# Fitting an antibody to a helical face of a bacterial regulator

An arginine on one helix of the target sits among aspartates and hydrophobic side chains from the light chain of the starting antibody Fv. The target is the anaerobic benzoate catabolism transcriptional regulator from Terricaulis, or possibly one domain of it.

Target sequence: MAKDQKTDPRAASGADRHIGARIRALRLETGTSQEALAAAIGVSFQQVQKYEKGVNRVAASTLMEIARALGVGVEALYPRESKTGSREIWLDDPQAQDIGAVMGKLNAEGRRLLLQIARSLAADEKLRIKDRK

Starting design: VH: DVQLQESGPSLVKPSQTLSLTCSVTGDSVTNRVWSWIRKFPGNRLEYMGYVFKDGSTNYNPSLKSRISITRDTSKNQYYLDLNSVTTEDTATYYCANVFPSYWGQGTLVTVSA VL: DIVLTQSPATLSVTPGNSVSLSCRASQSIGDILHWYQQKSHESPRLLIKFASDLLSGIPSRFSGSGSGTDFTLSINSVETEDFGMYFCQQFFSDVVTFGGGTKLEIK

Predicted structure:
């Protein structure tokens, strides 16, 4: 049967409520009214209310506009655990830093090839981190 | 350094209007969202409302018919007016920013006959 | 209104020991929960925002965790300056509410 039908849209809805609540909290912290945010991103006041309550999903481009209007980085609109978990761990990894240094020595064609190789390795299940949680 | 200082009467009679002033130093009253918060006897805190940088307001619905928060940019102050007070409005009143990382010292207001 | 229930109401601890303070929300509030400290004769001070984000200048012995309905403030190796009241606050709904507080006192 189609495995795509088993995707859980409720997980996306839960994320929308988190993002909406963060938008509202940061909007209040920066002193921006709902009307002012609406004007800054070119939507209705009612649409901002729906974004903040998580009723409407906010497109990535709209999140970037909201972040700019509020004077924050777009990462501030996401829960810290989802932003800071695995990504920050890898940025501190010495091997990740070594790969960055290698990328710095490559021209654009070399960087594309390195990225293709890395993606191929990551697609091989024998080479991936075991699901452990 | 942002500093906030409440001022106003310490005693108000029932049915009168409680009026408090918050004097802001170290920042313009138009640069942040400013709030009023009160602490009742018994340590219960209540967020009363706030005023945005553009002067618009958001009030706790339980107080909506009685509360007004306003500003005077020339004096760098903002104000609380709470109408028709009762003895249940006896509390320590704080001015603060909206994520209240800056708080005034608090002023005790007693409502009694 | 979203009710925040803090427990215990009073927590007695010997300095040097670690403690955990609980805040439970009456409905899910994601991670939009903040922690405040109020020492005797002082105004409240914000310690943690968004459940786990420690503010600059707050000692690293403080930490926060949780999401949804159950939240914890932890103090590793309590110091004498840590005694006082602790409040949680939700900012998820338009009606901002506080918990009833936990008093941290010397044993």
């Amino acid at each position: 049967m189609a495995k795509d039908q088993k995707t859980d849209p409720r997980a996306a809805s839960g994320a929308d409520r988190h993002i909406g609540a963060r938008i509202r909290a940061l909007r209040l912290e920066t002193g921006t009214s709902q009307e002012a945010l609406a004007a800054a991103i070119g939507v209705s006041f009612q649409q901002v209310q729906k974004y903040e309550k998580g009723v409407n999903r906010v497109a990535a481009s709209t999140l970037m506009e909201i972040a700019r209007a509020l004077g924050v980085g777009v990462e501030a609109l996401y829960p810290r655990e989802s932003k800071t978990g695995s990504r920050e761990i890898w940025l501190d990894d010495p091997q990740a830093q070594d790969i960055g240094a290698v990328m710095g020595k490559l021209n654009a064609e070399g960087r594309r090839l390195l990225l293709q190789i890395a993606r191929s390795l990551a697609a091989d299940e024998k080479l991936r981190i075991k699901d452990r949680k | 350094d942002v500093q906030l200082q409440e001022s106003g009467p310490s005693l108000v009679k029932p049915s009168q209007t409680l009026s408090l002033t918050c004097s802001v130093t170290g920042d313009s009253v138009t640069n942040r969202v400013w709030s009023w918060i009160r602490k009742f006897p018994g340590n219960r805190l209540e967020y009363m409302g706030y005023v945005f940088k553009d002067g618009s307001t958001n009030y706790n619905p339980s107080l909506k018919s009685r509360i007004s928060i306003t500003r005077d940019t020339s004096k760098n102050q903002y104000y609380l007016d709470l109408n028709s007070v009762t003895t249940e409005d006896t509390a320590t009143y704080y001015c603060a920013n909206v994520f209240p990382s800056y708080w005034g010292q608090g002023t005790l207001v007693t409502v009694s006959a | 209104d979203i009710v925040l229930t803090q427990s215990p109401a009073t927590l007695s601890v010997t300095p040097g020991n670690s403690v955990s303070l609980s805040c439970r929300a009456s409905q899910s509030i994601g991670d939009i929960l903040h922690w405040y400290q109020q020492k005797s004769h002082e105004s409240p001070r914000l310690l943690i925002k968004f459940a786990s984000d420690l503010l600059s200048g707050i000692p690293s012995r403080f930490s926060g965790s949780g999401s949804g309905t159950d939240f914890t403030l932890s103090i590793n190796s309590v110091e004498t300056e840590d005694f006082g009241m602790y409040f949680c606050q939700q900012f998820f709904s338009d009606v901002v509410t506080f918990g009833g507080g936990t008093k941290l006192e010397i044993k």

Everything said here about structures and binding comes from computed predictions, not measurements. Antibody residues are marked heavy or light and numbered sequentially along each chain, while unmarked residues, such as that arginine, Arg22, belong to the target. Each variant is made from and compared with the working design, the best one so far.

## Variant 1

Q: Heavy Lys53 in CDR-H2 hydrogen-bonds to the Thr30 backbone and rests on Gly31, while light Phe92 in CDR-L3 lies against Arg17 and Ala21. What follows from heavy Lys53 to Leu with light Phe92 to Gln?

A: Predicted affinity falls, and the starting design stays. The complex cannot be modelled reliably, so there are no new contacts to explain the result.

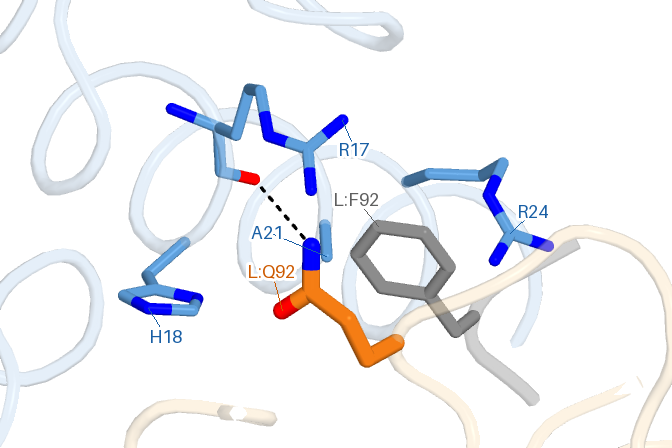
Light Phe92 to Gln, with the old side chain gray, the new one orange, and target Arg17, His18, Ala21 and Arg24 blue. Throughout, dashed lines are the polar contacts of just the one model drawn; the text counts only contacts that most of the models share.

## Variant 2

Q: Heavy Phe52 in CDR-H2 contacts Leu28 and Ser33, and light Gly30 in CDR-L1 grazes His18. How does heavy Phe52 to Leu with light Gly30 to Phe fare?

A: Predicted affinity rises sharply, and both changes enter the working design. Light Phe30 lies against Arg17 and His18, and light Asp31 gains a hydrogen bond to His18. Heavy Leu52 only brushes Leu28, which heavy Val98 no longer presses against. The new ring probably helps by covering surface that glycine cannot reach, though neither change is tested alone.

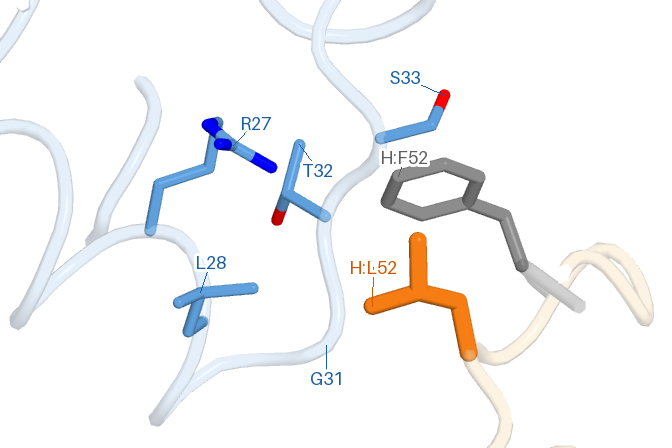
Heavy Phe52 to Leu beside target Leu28, Gly31 and Ser33.

## Variant 3

Q: Light Phe91 in CDR-L3 touches Ala25 and hydrogen-bonds through its backbone to Arg24. What does light Phe91 to Leu do?

A: The change is predicted to be helpful and is kept. Leucine preserves both contacts and also reaches Leu28. Across the interface, heavy Leu52 settles on Gly31, and heavy Lys53 forms a backbone-to-backbone hydrogen bond with it. The smaller, branched side chain seems to fit the helix better, perhaps letting the heavy chain sit closer.

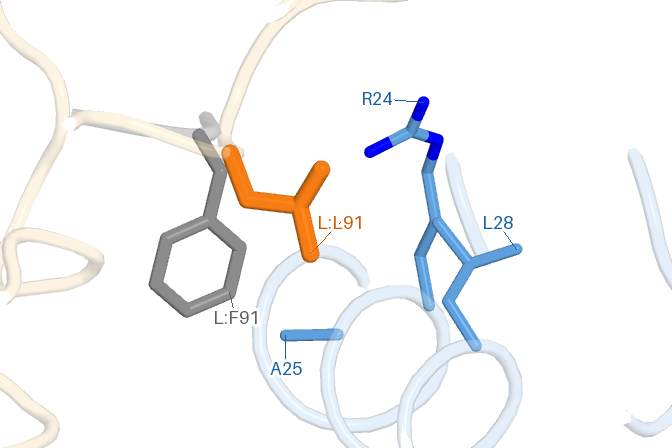
Light Phe91 to Leu beside target Arg24, Ala25 and Leu28.

## Variant 4

Q: Light Phe92 rests on Ala21, and the backbone of light Ser93 hydrogen-bonds to Arg24. What comes of light Phe92 to Tyr with light Ser93 to Leu?

A: The pair is predicted to be harmful and is dropped. Tyrosine still meets Ala21, but light Leu93 only skims Arg24, and heavy Leu52 leaves Gly31. Since the lost hydrogen bond comes from the backbone, the larger side chains may be shifting the loop.

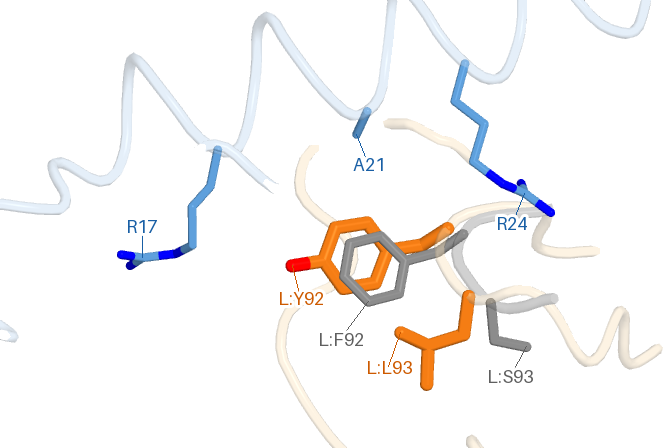
Light Phe92 to Tyr and light Ser93 to Leu near target Arg17, Ala21 and Arg24.

## Variant 5

Q: Light Val96 in CDR-L3 has no consistent contact with the target. What is the effect of light Val96 to Phe?

A: Predicted affinity falls, so valine stays. The ring makes only glancing contact with Arg24 and Leu28, while light Leu91 loses Ala25 and Leu28 and heavy Leu52 loses Gly31. The added bulk appears to displace better packing than it supplies.

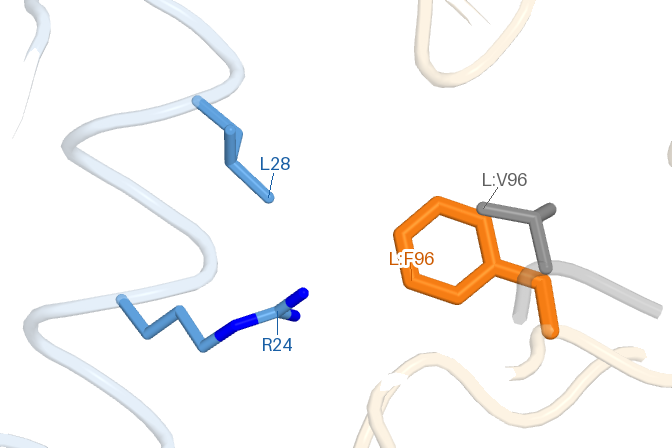
Light Val96 to Phe near target Arg24 and Leu28.

## Variant 6

Q: In CDR-H2, heavy Ser56 brushes Ser33, and heavy Asn58 makes no lasting target contact. What happens with heavy Ser56 to Lys and heavy Asn58 to Tyr?

A: Predicted affinity rises, and both are carried forward. Lysine reaches Ser33 and Glu35, while tyrosine finds no steady partner on the target. A long, positive side chain plausibly suits this acidic edge, although no salt bridge appears and the tyrosine could contribute indirectly.

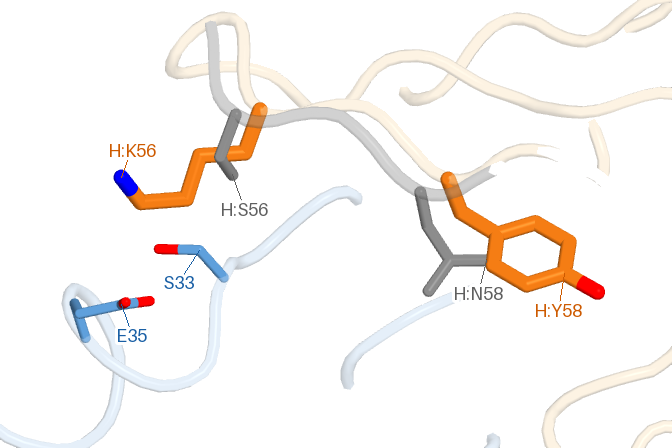
Heavy Ser56 to Lys and heavy Asn58 to Tyr with target Ser33 and Glu35.

## Variant 7

Q: Light Asp31 forms a salt bridge with Arg22 and both touches and hydrogen-bonds to His18, while light Ser52 in CDR-L2 grazes Arg80. How does light Asp31 to Val with light Ser52 to Leu fare?

A: Predicted affinity falls steeply, and neither is kept. Valine retains only the packing against His18, and leucine skims Arg80, Glu81 and Ser82. Light Leu91 also loses its hold on Arg24, Ala25 and Leu28. Removing a negative partner for Arg22 is a likely cost.

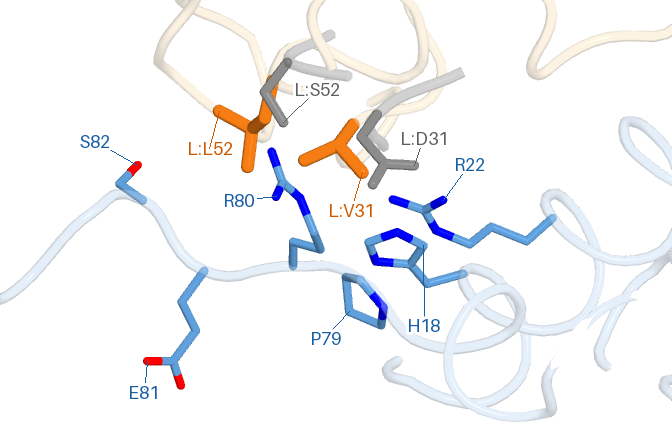
Light Asp31 to Val and light Ser52 to Leu near target His18, Arg22 and Arg80.

## Variant 8

Q: Heavy Val33 in CDR-H1 sits against Gly31, and light Asp31 engages His18 and Arg22. What about heavy Val33 to His with light Asp31 to Asn?

A: This variant is predicted to be very harmful and is set aside. No dependable model of the complex emerges, so contacts cannot explain why. Asparagine lacks aspartate's charge and histidine is bulkier than valine, and either difference could matter.

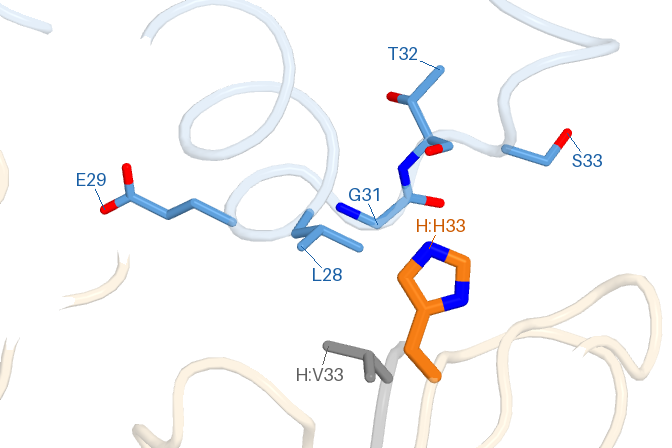
Heavy Val33 to His near target Leu28, Glu29 and Gly31.

## Variant 9

Q: Heavy Phe99 in CDR-H3 lies against Glu29, and light Phe50 in CDR-L2 covers Arg22, Ala25 and Leu26. What results from heavy Phe99 to Gln with light Phe50 to Val?

A: A large fall in predicted affinity leaves the working design as it is. Glutamine hydrogen-bonds to Glu29, but valine scarcely reaches Arg22. Heavy Leu52 also loses Gly31, and light Leu91 loses Ala25. The new polar contact probably cannot repay the loss of broad hydrophobic coverage.

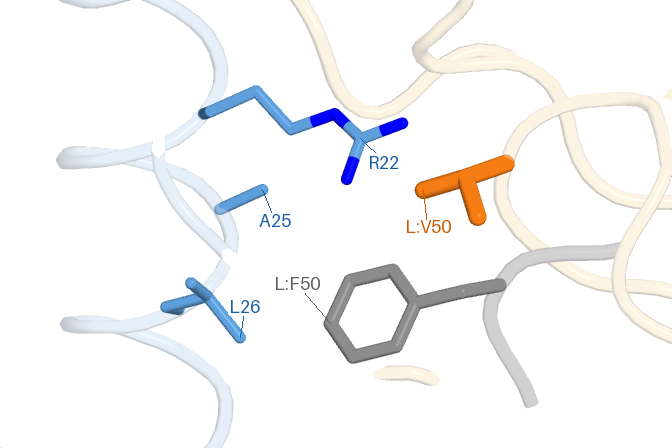
Light Phe50 to Val beside target Arg22, Ala25 and Leu26.

## Variant 10

Q: Heavy Asp54 in CDR-H2 hydrogen-bonds to Ser33, and heavy Phe99 contacts Glu29. What do heavy Asp54 to Tyr and heavy Phe99 to Asn do together?

A: They are predicted to be strongly harmful and are discarded. Tyrosine touches Ser33 without the hydrogen bond, and asparagine still meets Glu29. Heavy Tyr50 loses Leu28, and heavy Leu52 loses Gly31 and Ser33, suggesting that CDR-H2 no longer sits as well.

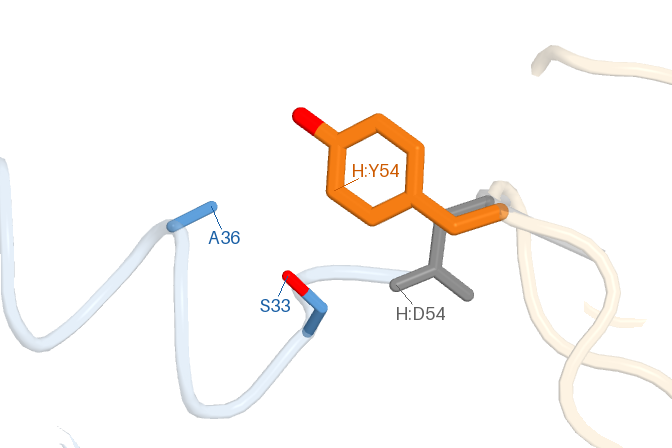
Heavy Asp54 to Tyr near target Ser33 and Ala36, with the old binder laid onto the new pose.

## Variant 11

Q: Heavy Leu52 rests on Gly31 and Ser33, while light Asp31 pairs with His18 and Arg22. What follows from heavy Leu52 to Ile with light Asp31 to Ser?

A: Predicted affinity falls sharply, and both are dropped. Isoleucine keeps only Ser33, and serine hydrogen-bonds to His18 but cannot form the Arg22 salt bridge. Heavy Lys56 loses Glu35, and light Phe92 loses a backbone hydrogen bond to Arg24. Together with variants 7 and 8, this suggests that the aspartate's charge matters, though each includes a second change.

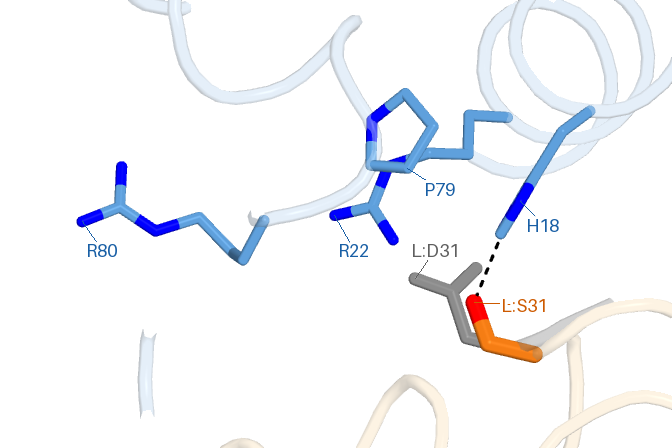
Light Asp31 to Ser near target His18, Arg22 and Arg80.

## Variant 12

Q: Heavy Lys53 hydrogen-bonds to the backbones of Thr30 and Gly31, and light Ser93 now only grazes Arg24. How does heavy Lys53 to Phe with light Ser93 to Asp fare?

A: The combination is predicted to be very harmful and is not kept. Light Asp93 bonds through its backbone to Arg24. Phenylalanine lies on Gly31 and Thr32 without either of the lysine's hydrogen bonds, and heavy Lys56 loses Glu35. The ring may unseat CDR-H2, although the aspartate could share the blame.

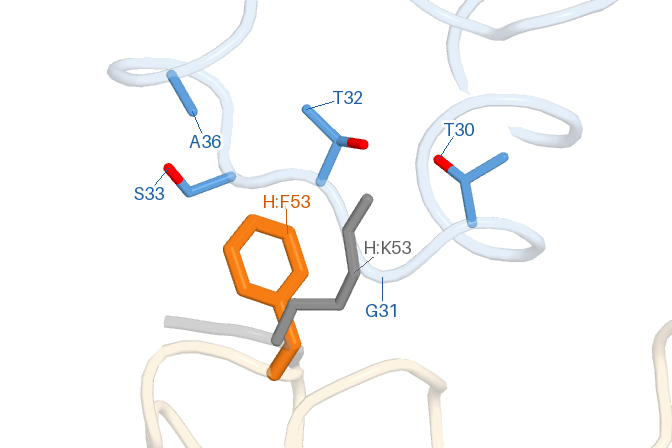
Heavy Lys53 to Phe beside target Thr30, Gly31 and Thr32.

## Variant 13

Q: Heavy Lys56 reaches Ser33 and Glu35, and heavy Phe99 meets Glu29. What comes of heavy Lys56 to Asn with heavy Phe99 to Lys?

A: Predicted affinity falls, so the working design stands. Asparagine only brushes Ser33, heavy Lys99 touches Glu29 without a salt bridge, and light Leu91 loses Leu28. The shorter reach toward Glu35 may be costly, and placing a positive charge by Glu29 does not rescue the variant.

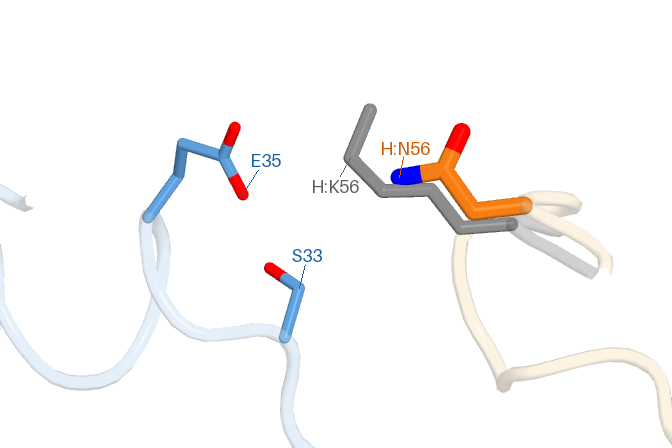
Heavy Lys56 to Asn near target Ser33 and Glu35.

## Variant 14

Q: Heavy Lys56 contacts Ser33 and Glu35, while light Phe50 spans Arg22, Ala25 and Leu26. What happens with heavy Lys56 to Asn and light Phe50 to Tyr?

A: Predicted affinity falls steeply, and neither is adopted. Tyrosine keeps the ring's contacts and adds a hydrogen bond to Glu29. Asparagine, however, has no stable target contact, and heavy Lys53 loses its backbone bond with Gly31. A looser CDR-H2 may outweigh the new bond, or the hydroxyl may carry its own cost.

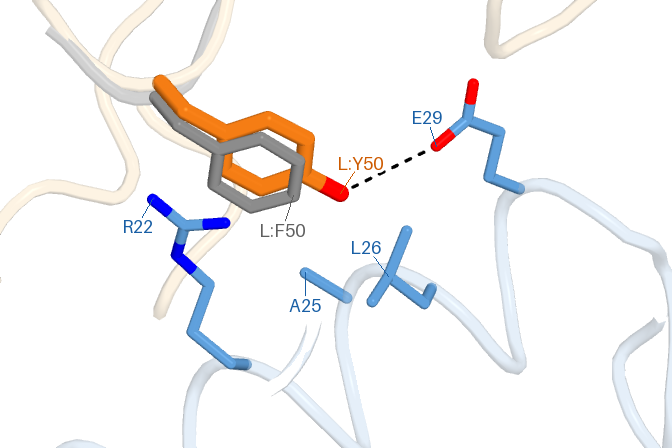
Light Phe50 to Tyr beside target Arg22, Ala25, Leu26 and Glu29.

## Variant 15

Q: In CDR-L1, light Phe30 covers Arg17 and His18, and light Ile32 touches Ala21 and Arg22. What is the effect of light Phe30 to Leu with light Ile32 to Leu?

A: The pair is predicted to be strongly harmful and is rejected. Light Leu30 keeps both partners, but light Leu32 retains only Ala21. Heavy Phe99 gains Leu28, while CDR-H2 loses contacts with Gly31 and Glu35. Both positions remain hydrophobic, so side-chain shape probably matters here.

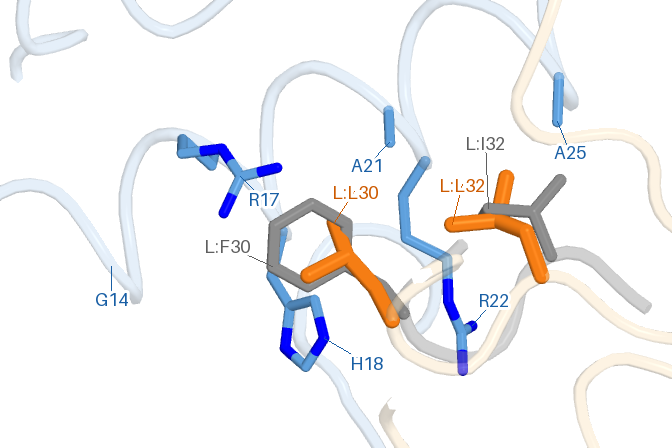
Light Phe30 to Leu and light Ile32 to Leu near target Arg17, His18, Ala21 and Arg22.

## Variant 16

Q: Heavy Val33 rests on Gly31, and heavy Phe99 on Glu29. What results from heavy Val33 to Gly with heavy Phe99 to Leu?

A: Predicted affinity rises, and both join the working design. Glycine only skims Gly31, leucine keeps Glu29, and heavy Val98 regains Leu28, although heavy Lys53 loses its hydrogen bond to Thr30. Less bulk may let CDR-H3 settle against the helix, but the two changes cannot be credited separately.

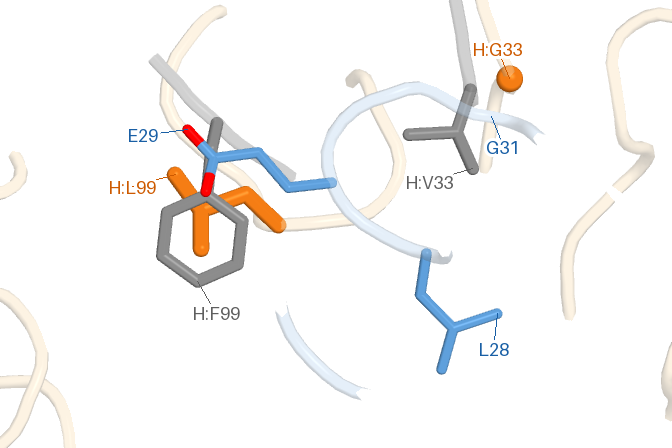
Heavy Val33 to Gly and heavy Phe99 to Leu near target Leu28, Glu29 and Gly31.

## The final design

The best design overall is variant 16, which also carries the changes from variants 2, 3 and 6. Its predicted affinity is far above that of the starting design, and its interface is modelled with confidence.

Final design: VH: DVQLQESGPSLVKPSQTLSLTCSVTGDSVTNRGWSWIRKFPGNRLEYMGYVLKDGKTYYNPSLKSRISITRDTSKNQYYLDLNSVTTEDTATYYCANVLPSYWGQGTLVTVSA VL: DIVLTQSPATLSVTPGNSVSLSCRASQSIFDILHWYQQKSHESPRLLIKFASDLLSGIPSRFSGSGSGTDFTLSINSVETEDFGMYFCQQLFSDVVTFGGGTKLEIK

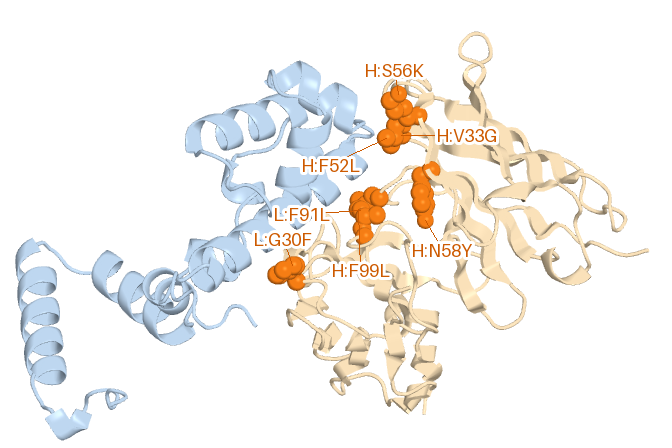
The whole final complex, with the target pale blue, the binder pale orange and the side chains that differ from the start as orange spheres.

## What this target wants from a binder

Along the main helix, the predictions favor well-fitted hydrophobic side chains. These are light Phe30 over Arg17 and His18, light Ile32 and light Phe50 around Arg22 and Ala25, and light Phe92 on Ala21. Light Leu91, heavy Tyr50 and heavy Val98 gather around Leu28, with heavy Leu99 against Glu29. Of the helpful changes, only light Phe91 to Leu is tested alone.

Around that packing, they favor complementary charges: light Asp31 with Arg22, light Asp53 with Arg80, light Asp94 with Arg24, and light Lys49 with Glu29. Backbone groups in CDR-L3 also hold Arg24. Beyond the helix, heavy Leu52, heavy Lys53 and heavy Asp54 grip the loop from Gly31 to Ser33 through packing and hydrogen bonds, while the long heavy Lys56 reaches Glu35.

The predictions argue against a bulky ring at light position 96. With less certainty, because the changes come in pairs, they also disfavor neutralizing light Asp31, shrinking light Phe50, shortening heavy Lys56 and placing rings at heavy positions 53 or 54. A new contact is unlikely to help if it loosens the fit elsewhere.